Mutations in an antibody Fv modelled against a DUF6894 protein

The starting design was an antibody Fv whose VH and VL loops sat across strands, loops and part of a helix of the target, a DUF6894 domain-containing protein from Methylobacteriaceae. All structures and effects on binding were computed rather than measured, and may be mistaken.

Target: MPVFFFDVCARGRLETDETGLELASAEAAYLEAYAAIPGLTAELLRAGDQAVGYSFVVTNEAERVLFEIPFHEILGRP

Starting design: VH: EVTLKESGPALVKPTQTLTLTCTFSGFSLSTPQMFVGWIRQPPGKALEWLANITWRDKKTYNPSLKNRLTISKDTSKNQVVLTMTNMDPVDTATYYCARHGYIGFDVWGQGTMVTVSS VL: DIQMTQSPSSLSASVGDRVTITCLASEDIEFLLAWYQQKPGKAPKLLIYAASTLHSGVPSRFSGSGSGTDYTLTISSLQPEDFATYYCQQYVSDPLTFGGGTKVEIK

The predicted pose of the binder on its target:
């Protein structure tokens, strides 16, 4: 199964995912990232931060960026 | 401003090795998730991807070119170099380097025309 | 290798027309498709990525749609500056592959 990496871009700073996750497809990786955003946003808020300026940058094993999901698009925030 | 510029010979004889240099500014290949690719276009024909090199020095090549390609980078000079061996007249094309940001090849060089003839 | 087949190979249309260009992949490319515009003598310019997301600075008359193997670029109201050749490109797997291009001529 292909491996996908779920990097987090935080206002221009990229935190790379060194582990990755085996998923059936890029569409599955999209759904996985989408589903994780509410929980991560809650953790940011508890830490006194905001979801604005955060995004998932999902890459494959060739280090190619496949898509980006801004956290605020999920939550309806600008 | 992000820019890339290709340089190298305009004319190459069959069997010779082509060396092209992409010099870029406005970004660094030390920046995570950035990479530079090479794409060529024969006159009047479609675009063909050749090779990529990433910020971690991962290299990928078009398999149809059978180990004719070598890509390398010098991050301190903001340069990427493509070498293509055993040139043939069918390799006559405009050669582009382009940056692949988060979202595809979003900035391209102007291209350099390479003619392969006797 | 994933083959990308564009249709039509060329078309002519009037200013103001709605233009549709189709790109078919030989296998599922999972929305990982880009569209490029290339004017004569110029490098390609990224228009759309992830099948439907407009690149920064691209006019809203351009749109992309599709899923699986079937993708479409639409220009809702053709302008004189849209005279160009358009290429689709998949980036789900190596080798990265482009369609054969669609030349759009303005009449």
């Amino acid at each position: 199964m292909p491996v996908f990496f779920f990097d987090v871009c935080a206002r221009g700073r990229l935190e790379t995912d060194e582990t990755g996750l085996e998923l059936a497809s890029a569409e599955a990786a999209y759904l996985e990232a989408y589903a994780a955003i509410p929980g991560l946003t809650a953790e940011l808020l508890r830490a006194g931060d905001q979801a604005v300026g955060y995004s998932f940058v999902v890459t494959n094993e060739a280090e190619r960026v496949l898509f980006e999901i801004p956290f605020h698009e999920i939550l309806g925030r600008p | 401003e992000v820019t890339l510029k290709e340089s190298g010979p305009a004319l190459v004889k069959p069997t010779q090795t082509l060396t092209l240099t992409c010099t870029f500014s406005g970004f660094s290949l030390s920046t995570p998730q950035m990479f530079v690719g090479w794409i060529r276009q024969p006159p009047g024909k479609a675009l063909e991807w050749l090779a990529n090199i990433t910020w971690r020095d991962k290299k990928t090549y078009n398999p149809s070119l059978k180990n004719r390609l070598t890509i390398s980078k010098d991050t301190s000079k903001n340069q990427v170099v493509l070498t293509m061996t055993n040139m043939d007249p069918v390799d006559t094309a405009t050669y582009y380097c382009a940056r692949h940001g988060y979202i595809g090849f979003d900035v391209w060089g102007q291209g350099t025309m390479v003619t392969v003839s006797s | 290798d994933i083959q990308m087949t564009q249709s039509p190979s060329s078309l002519s249309a009037s200013v103001g027309d709605r233009v549709t260009i189709t790109c078919l992949a030989s296998e599922d490319i999972e929305f990982l498709l880009a569209w490029y515009q290339q004017k004569p003598g110029k490098a390609p310019k990224l228009l759309i990525y992830a099948a439907s997301t407009l690149h920064s600075g691209v006019p809203s008359r351009f749109s992309g749609s599709g899923s699986g193997t079937d993708y479409t670029l639409t220009i809702s109201s053709l302008q004189p500056e849209d005279f160009a050749t358009y290429y689709c490109q998949q980036y789900v797997s190596d080798p990265l592959t482009f369609g054969g291009g669609t030349k759009v001529e303005i009449k």

Numbering is sequential along each chain. Binder residues are marked VH or VL, and unmarked residues are the target's.

VH Phe35, VL Tyr91 and VL Leu96 surrounded the target's Arg64, which formed a salt bridge with VL Asp94. VH Thr54, VH Arg56 and VH Lys58 gathered around Glu63, while VH Gln33 and VH Tyr102 rested on Val65. At the helix, VL Glu30 and VL Asp28 both lay near the similarly charged Glu27. This design was the first reference, the running best against which each trial was compared.

Trial 1. VH P32D + VH Q33W + VL E30M gave a predicted loss. In the reference, VH Pro32 lay against Leu14, VH Gln33 hydrogen-bonded to Asp7, and VL Glu30 bonded to the backbone of Ala26 and Glu27. The variant could not be placed reliably, so disruption of those contacts was only a possible explanation.

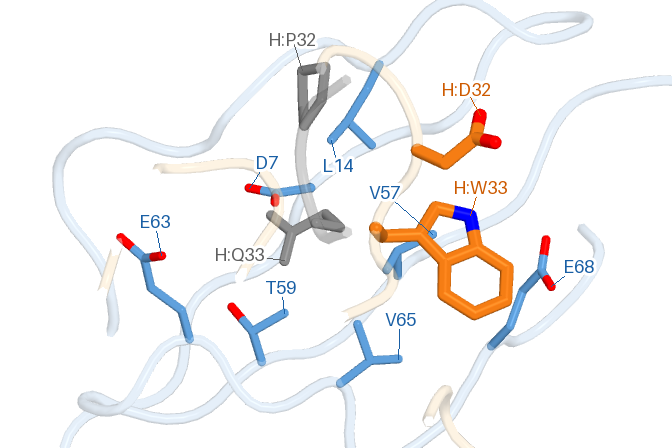
VH Q33W + VH P32D near Asp7, Leu14 and Val65, with old side chains gray, new ones orange and target residues blue. Each close-up shows one of several predicted models, with close polar atoms joined by dashes; the text counts only contacts that most of the models share.

Trial 2. VH F35N + VH Y102F + VL D94L was predicted to diminish binding greatly. No dependable pose emerged. The mutations removed an aromatic neighbor and the salt-bridge partner of Arg64, plus the hydroxyl of the ring facing Val57 and Val65. Leaving the arginine's charge unpaired may have been costly.

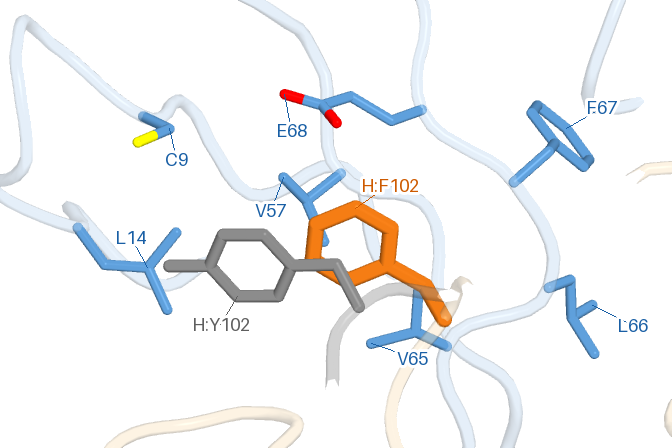
VH Y102F near Val57 and Val65, with the variant laid onto the reference pose.

Trial 3. With VH T54R + VH R56K + VL L96W, predicted affinity was much lower. VH Thr54 had hydrogen-bonded to Glu63, VH Arg56 had paired with Glu18, and VL Leu96 had touched Arg64. The bulkier arginine and tryptophan may have crowded this target loop, although their placement was uncertain.

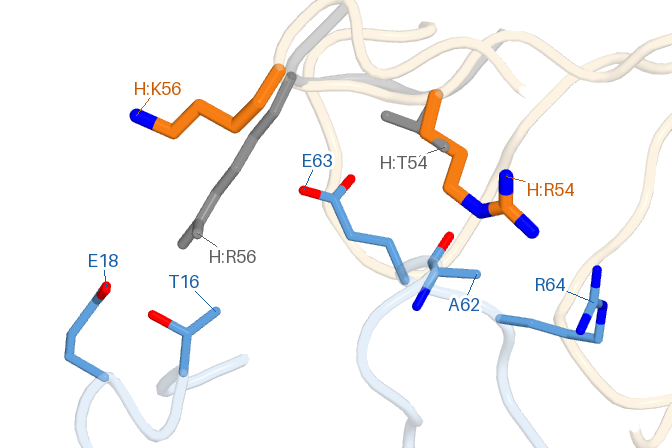
VH R56K + VH T54R near Glu18 and Glu63, with the variant superimposed on the reference pose.

Trial 4. A predicted loss followed VH R56K + VL F31L + VL V92G. The new contacts could not be established. Lysine kept the charge of VH Arg56 but might have reached Glu18 less well, and leucine offered less surface than VL Phe31 had presented to Glu27 and Phe67. VL Val92 had only grazed the target.

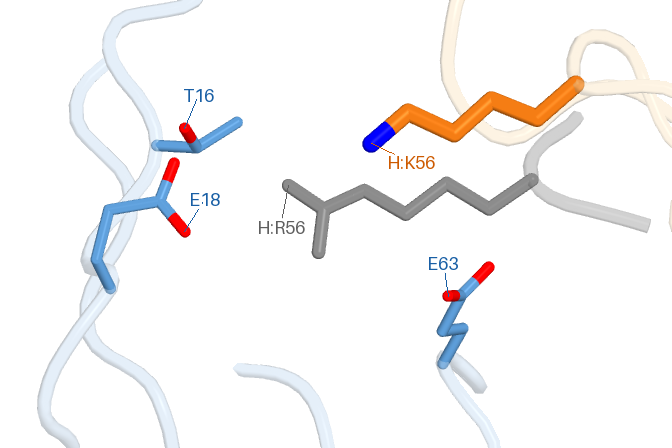
VH R56K beside Thr16, Glu18 and Glu63.

Trial 5. VH G101T + VL L96W produced a large predicted loss. VH Gly101 had scarcely met Val65, whereas VL Leu96 had lain against Arg64, and the variant found no reliable orientation. Both trials containing VL L96W had fared very poorly, suggesting limited room beside Arg64, though neither isolated that mutation.

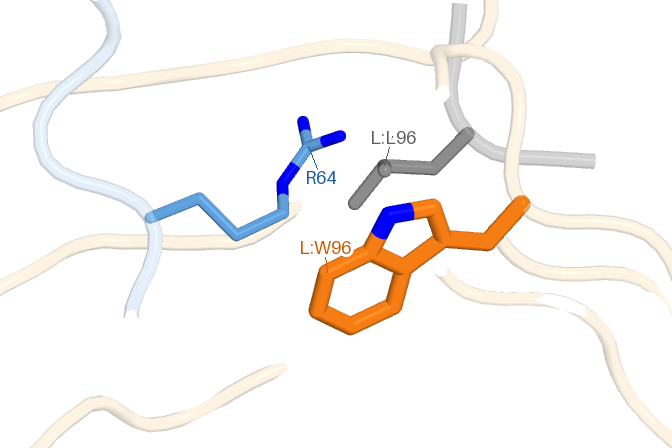
VL L96W beside Arg64.

Trial 6. VH Q33H + VH Y102R was predicted to boost binding. VH His33 preserved the hydrogen bond to Asp7 and the contact with Val65, while trading Leu14 for Val57. VH Arg102 stayed against Val65 and added a salt bridge to Glu68, which neutral tyrosine could not offer. That pairing plausibly helped, and both mutations entered the reference.

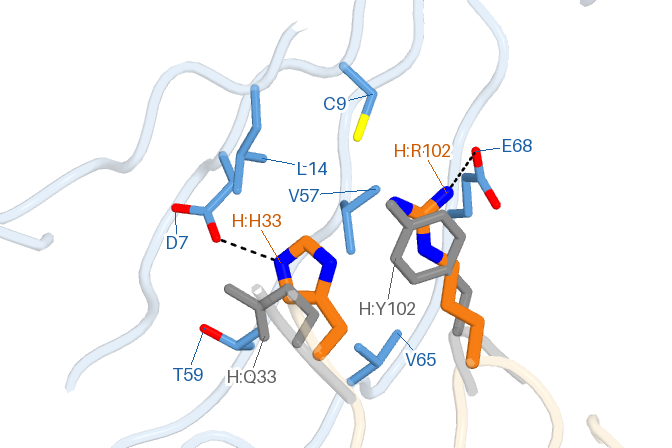
VH Q33H + VH Y102R among Asp7, Val57, Val65 and Glu68.

Trial 7. After VH R56D + VH K58Y, predicted affinity was far lower. Two positive charges were removed near Glu63, and a carboxylate replaced the partner of Glu18. Repulsion from this acidic patch was a reasonable inference, but there was no trustworthy pose to confirm it.

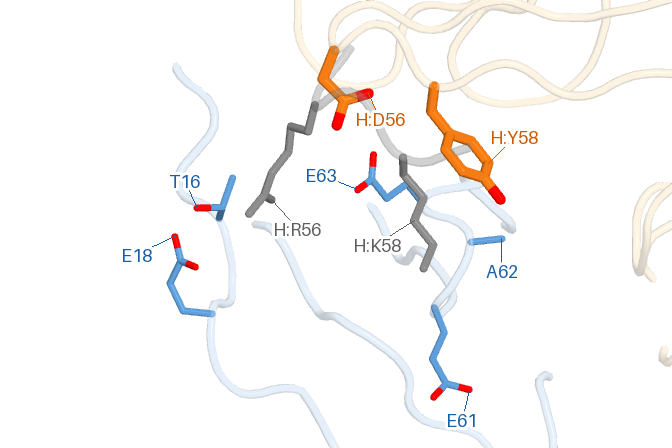
VH R56D + VH K58Y near Glu18, Ala62 and Glu63.

Trial 8. VH G104P + VL E30S brought a large predicted gain and became the reference. VL Ser30 sat against Ala26 and Glu27, keeping the hydrogen bond to the backbone of Glu27 but not that to Ala26. Elsewhere, VH Arg102 settled against Glu68, and VL Val92 gained a backbone hydrogen bond to Asn60. Serine may have relieved repulsion from Glu27, while VH Pro104, which had no persistent target contact, may have stiffened its loop. Their contributions were not separated.

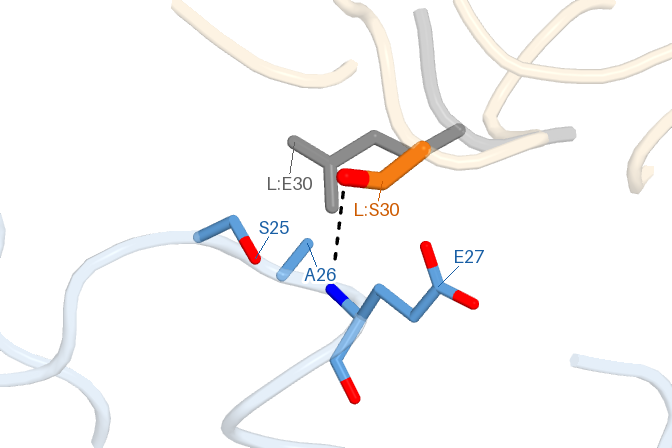
VL E30S beside Ser25, Ala26 and Glu27.

Trial 9. VH H33I + VL L32I left predicted affinity about the same, and the reference stood. VH Ile33 retained Val65 but lost Val57 and the hydrogen bond to Asp7, and VH Arg56 lost a salt bridge to Glu63. VL Ile32 kept Leu66 and added Ala26, so new nonpolar contact may have offset the lost polar bonds.

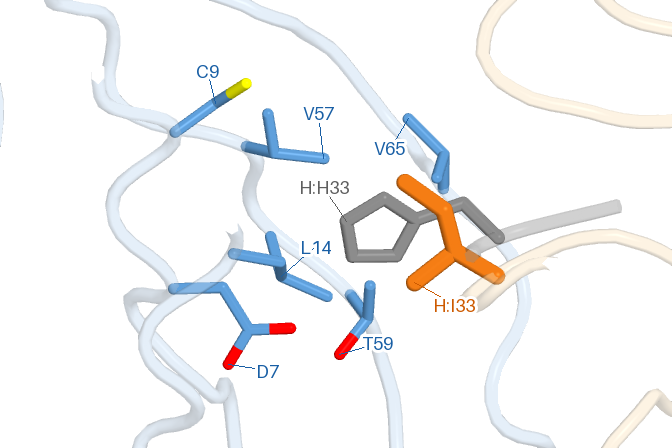
VH H33I near Asp7, Val57 and Val65.

Trial 10. VL S30K + VL F31P + VL V92L was predicted to diminish binding sharply. VL Ser30 and VL Val92 had hydrogen-bonded to Glu27 and Asn60, respectively, and VL Phe31 had leaned on the target's Tyr30 and Phe67. Proline removed that ring and may have distorted the loop, but the modelled complex was too uncertain to tell.

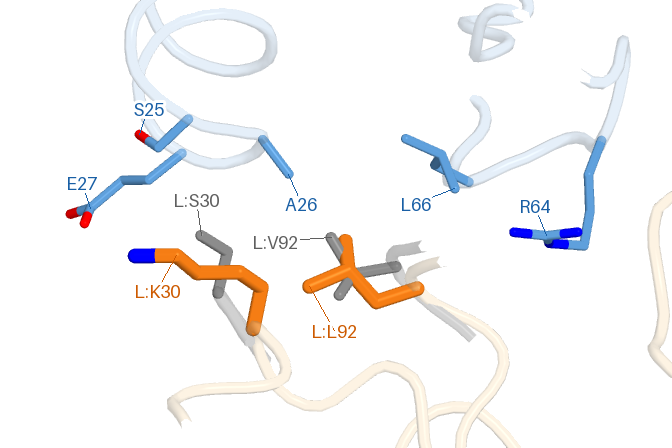
VL V92L + VL S30K near Ala26, Glu27, Arg64 and Leu66.

Trial 11. For VH N52F + VH G101A + VH R102Q, predicted affinity was lower. VH Phe52 made fuller contact with Arg64, and VH Ala101 remained marginal. VH Gln102 still touched Val65 and Glu68 but could not form the salt bridge. Losing it, along with the bond from VL Val92 to Asn60, may have outweighed the added packing.

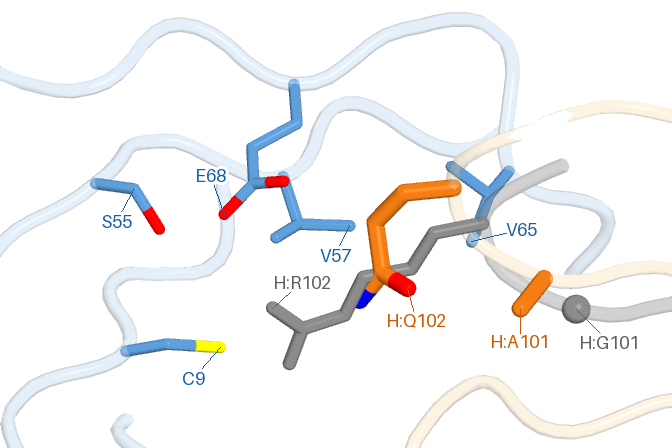
VH R102Q + VH G101A near Val57, Val65 and Glu68.

Trial 12. VH F35L + VH H100Y + VL S93F yielded a predicted gain, and all three were carried forward. VH Leu35 and VH Tyr100 kept their predecessors' contacts with Arg64, and the tyrosine also lay against Val65 and hydrogen-bonded to its backbone. VL Phe93, like serine, only brushed Arg64, but neighboring VL Val92 gained a backbone hydrogen bond to that residue. The added bonds may have secured this target loop.

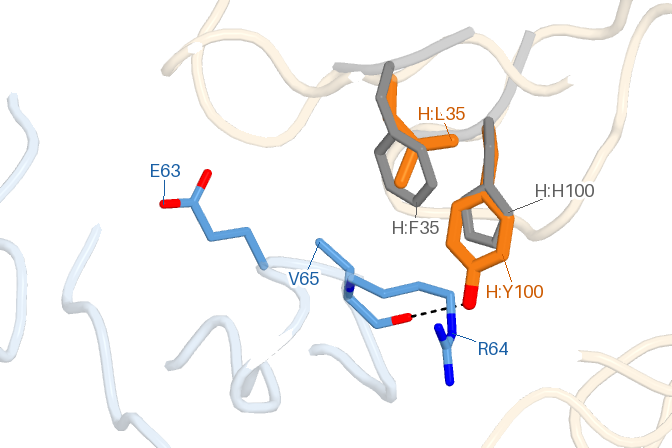
VH H100Y + VH F35L beside Glu63, Arg64 and Val65.

Trial 13. VH Y100Q + VH G101L + VL S30K was predicted to diminish binding. VH Gln100 kept the bond to the Val65 backbone but lost the ring's packing there, and VH Leu101 hardly reached the target. VL Lys30 exchanged the backbone hydrogen bond at Glu27 for a salt bridge, while VL Val92 lost its bonds to Asn60 and Arg64. The new charge pair apparently did not compensate.

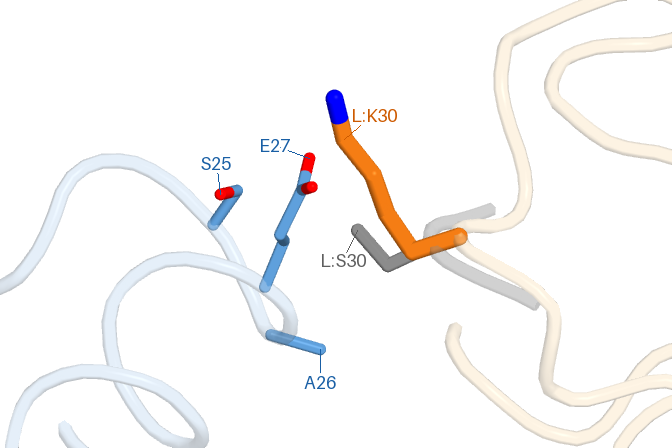
VL S30K beside Ser25, Ala26 and Glu27.

Trial 14. VH W55Q + VL V92D made little difference to predicted affinity and was not retained. VH Gln55 gave up the tryptophan's contact with Leu14, and VL Asp92 lacked the backbone bonds to Asn60 and Arg64. Gains elsewhere, including a hydrogen bond from VH Tyr100 to Arg64, may have balanced these losses.

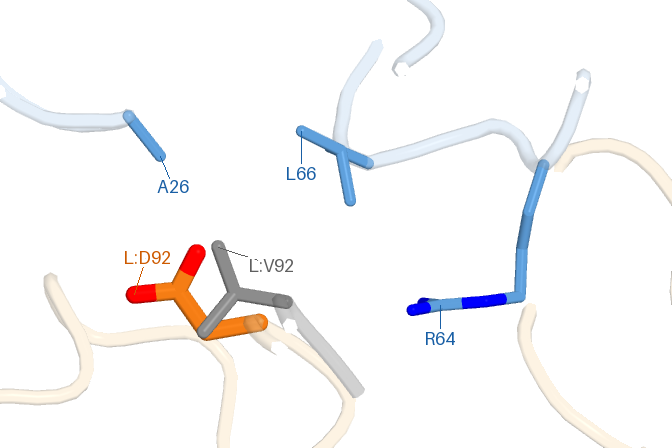
VL V92D near Ala26, Arg64 and Leu66.

Trial 15. With VH K58R + VH G101Y, predicted affinity was essentially unchanged, so the reference was kept. VH Arg58 stayed on Ala62 and Glu63 and added a hydrogen bond to the Glu61 backbone, without evident net benefit. VH Tyr101 made no lasting target contact, which may explain why its bulk was tolerated.

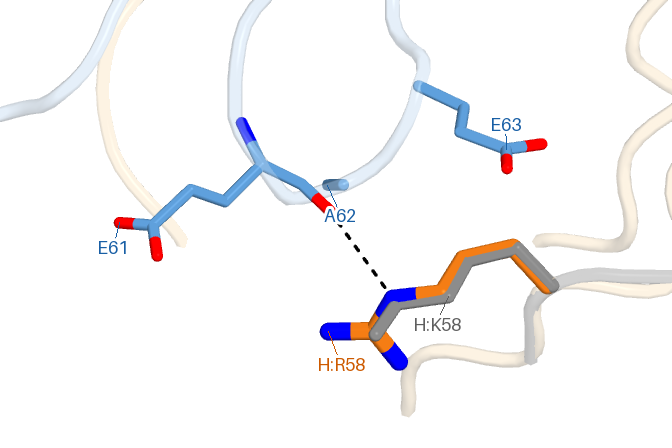
VH K58R beside Glu61, Ala62 and Glu63.

Trial 16. VH N52Q + VH G101M + VL F93W gave no clear predicted gain or loss and was set aside. VH Gln52 only skimmed Ala62 and Arg64, VH Met101 had no stable partner on the target, and VL Trp93 reached Pro2. These positions had been peripheral in the reference, perhaps explaining the lack of effect.

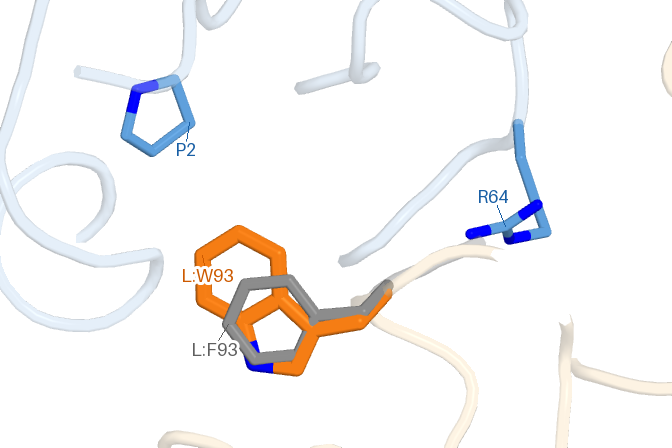
VL F93W near Pro2 and Arg64.

The best design overall came from trial 12, with much higher predicted affinity than the start and a confidently modelled interface. It carried Q33H + F35L + H100Y + Y102R + G104P in VH and E30S + S93F in VL.

Final design: VH: EVTLKESGPALVKPTQTLTLTCTFSGFSLSTPHMLVGWIRQPPGKALEWLANITWRDKKTYNPSLKNRLTISKDTSKNQVVLTMTNMDPVDTATYYCARYGRIPFDVWGQGTMVTVSS VL: DIQMTQSPSSLSASVGDRVTITCLASEDISFLLAWYQQKPGKAPKLLIYAASTLHSGVPSRFSGSGSGTDYTLTISSLQPEDFATYYCQQYVFDPLTFGGGTKVEIK

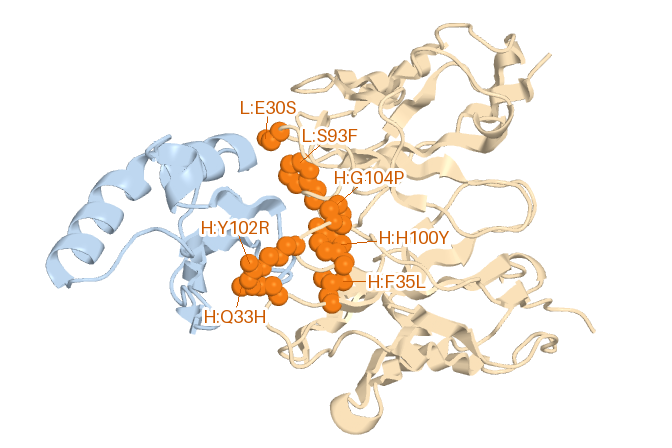
The final complex, with the target pale blue, the binder pale orange and side chains that differ from the start as orange spheres.

Because mutations were always combined, preferences at single positions remained inferences. The predictions favored a binder centered on the target's Arg64 and Val65, with a carboxylate at VL Asp94, moderate nonpolar side chains at VH Leu35 and VL Leu96, and a hydrogen-bonding ring at VH Tyr100. Around this center they favored positive charge facing acidic residues: VH Arg56 and VH Lys58 toward the Glu18 and Glu63 patch, and VH Arg102 toward Glu68. Small polar side chains suited the sites of VH Thr54 and VL Ser30, the latter together with VH Pro104. VH positions 33, 55 and 101 and VL position 93 appeared more permissive. The predictions disfavored combinations that removed the charge partners, replaced VL Phe31, or put tryptophan at VL position 96 or lysine at VL position 30.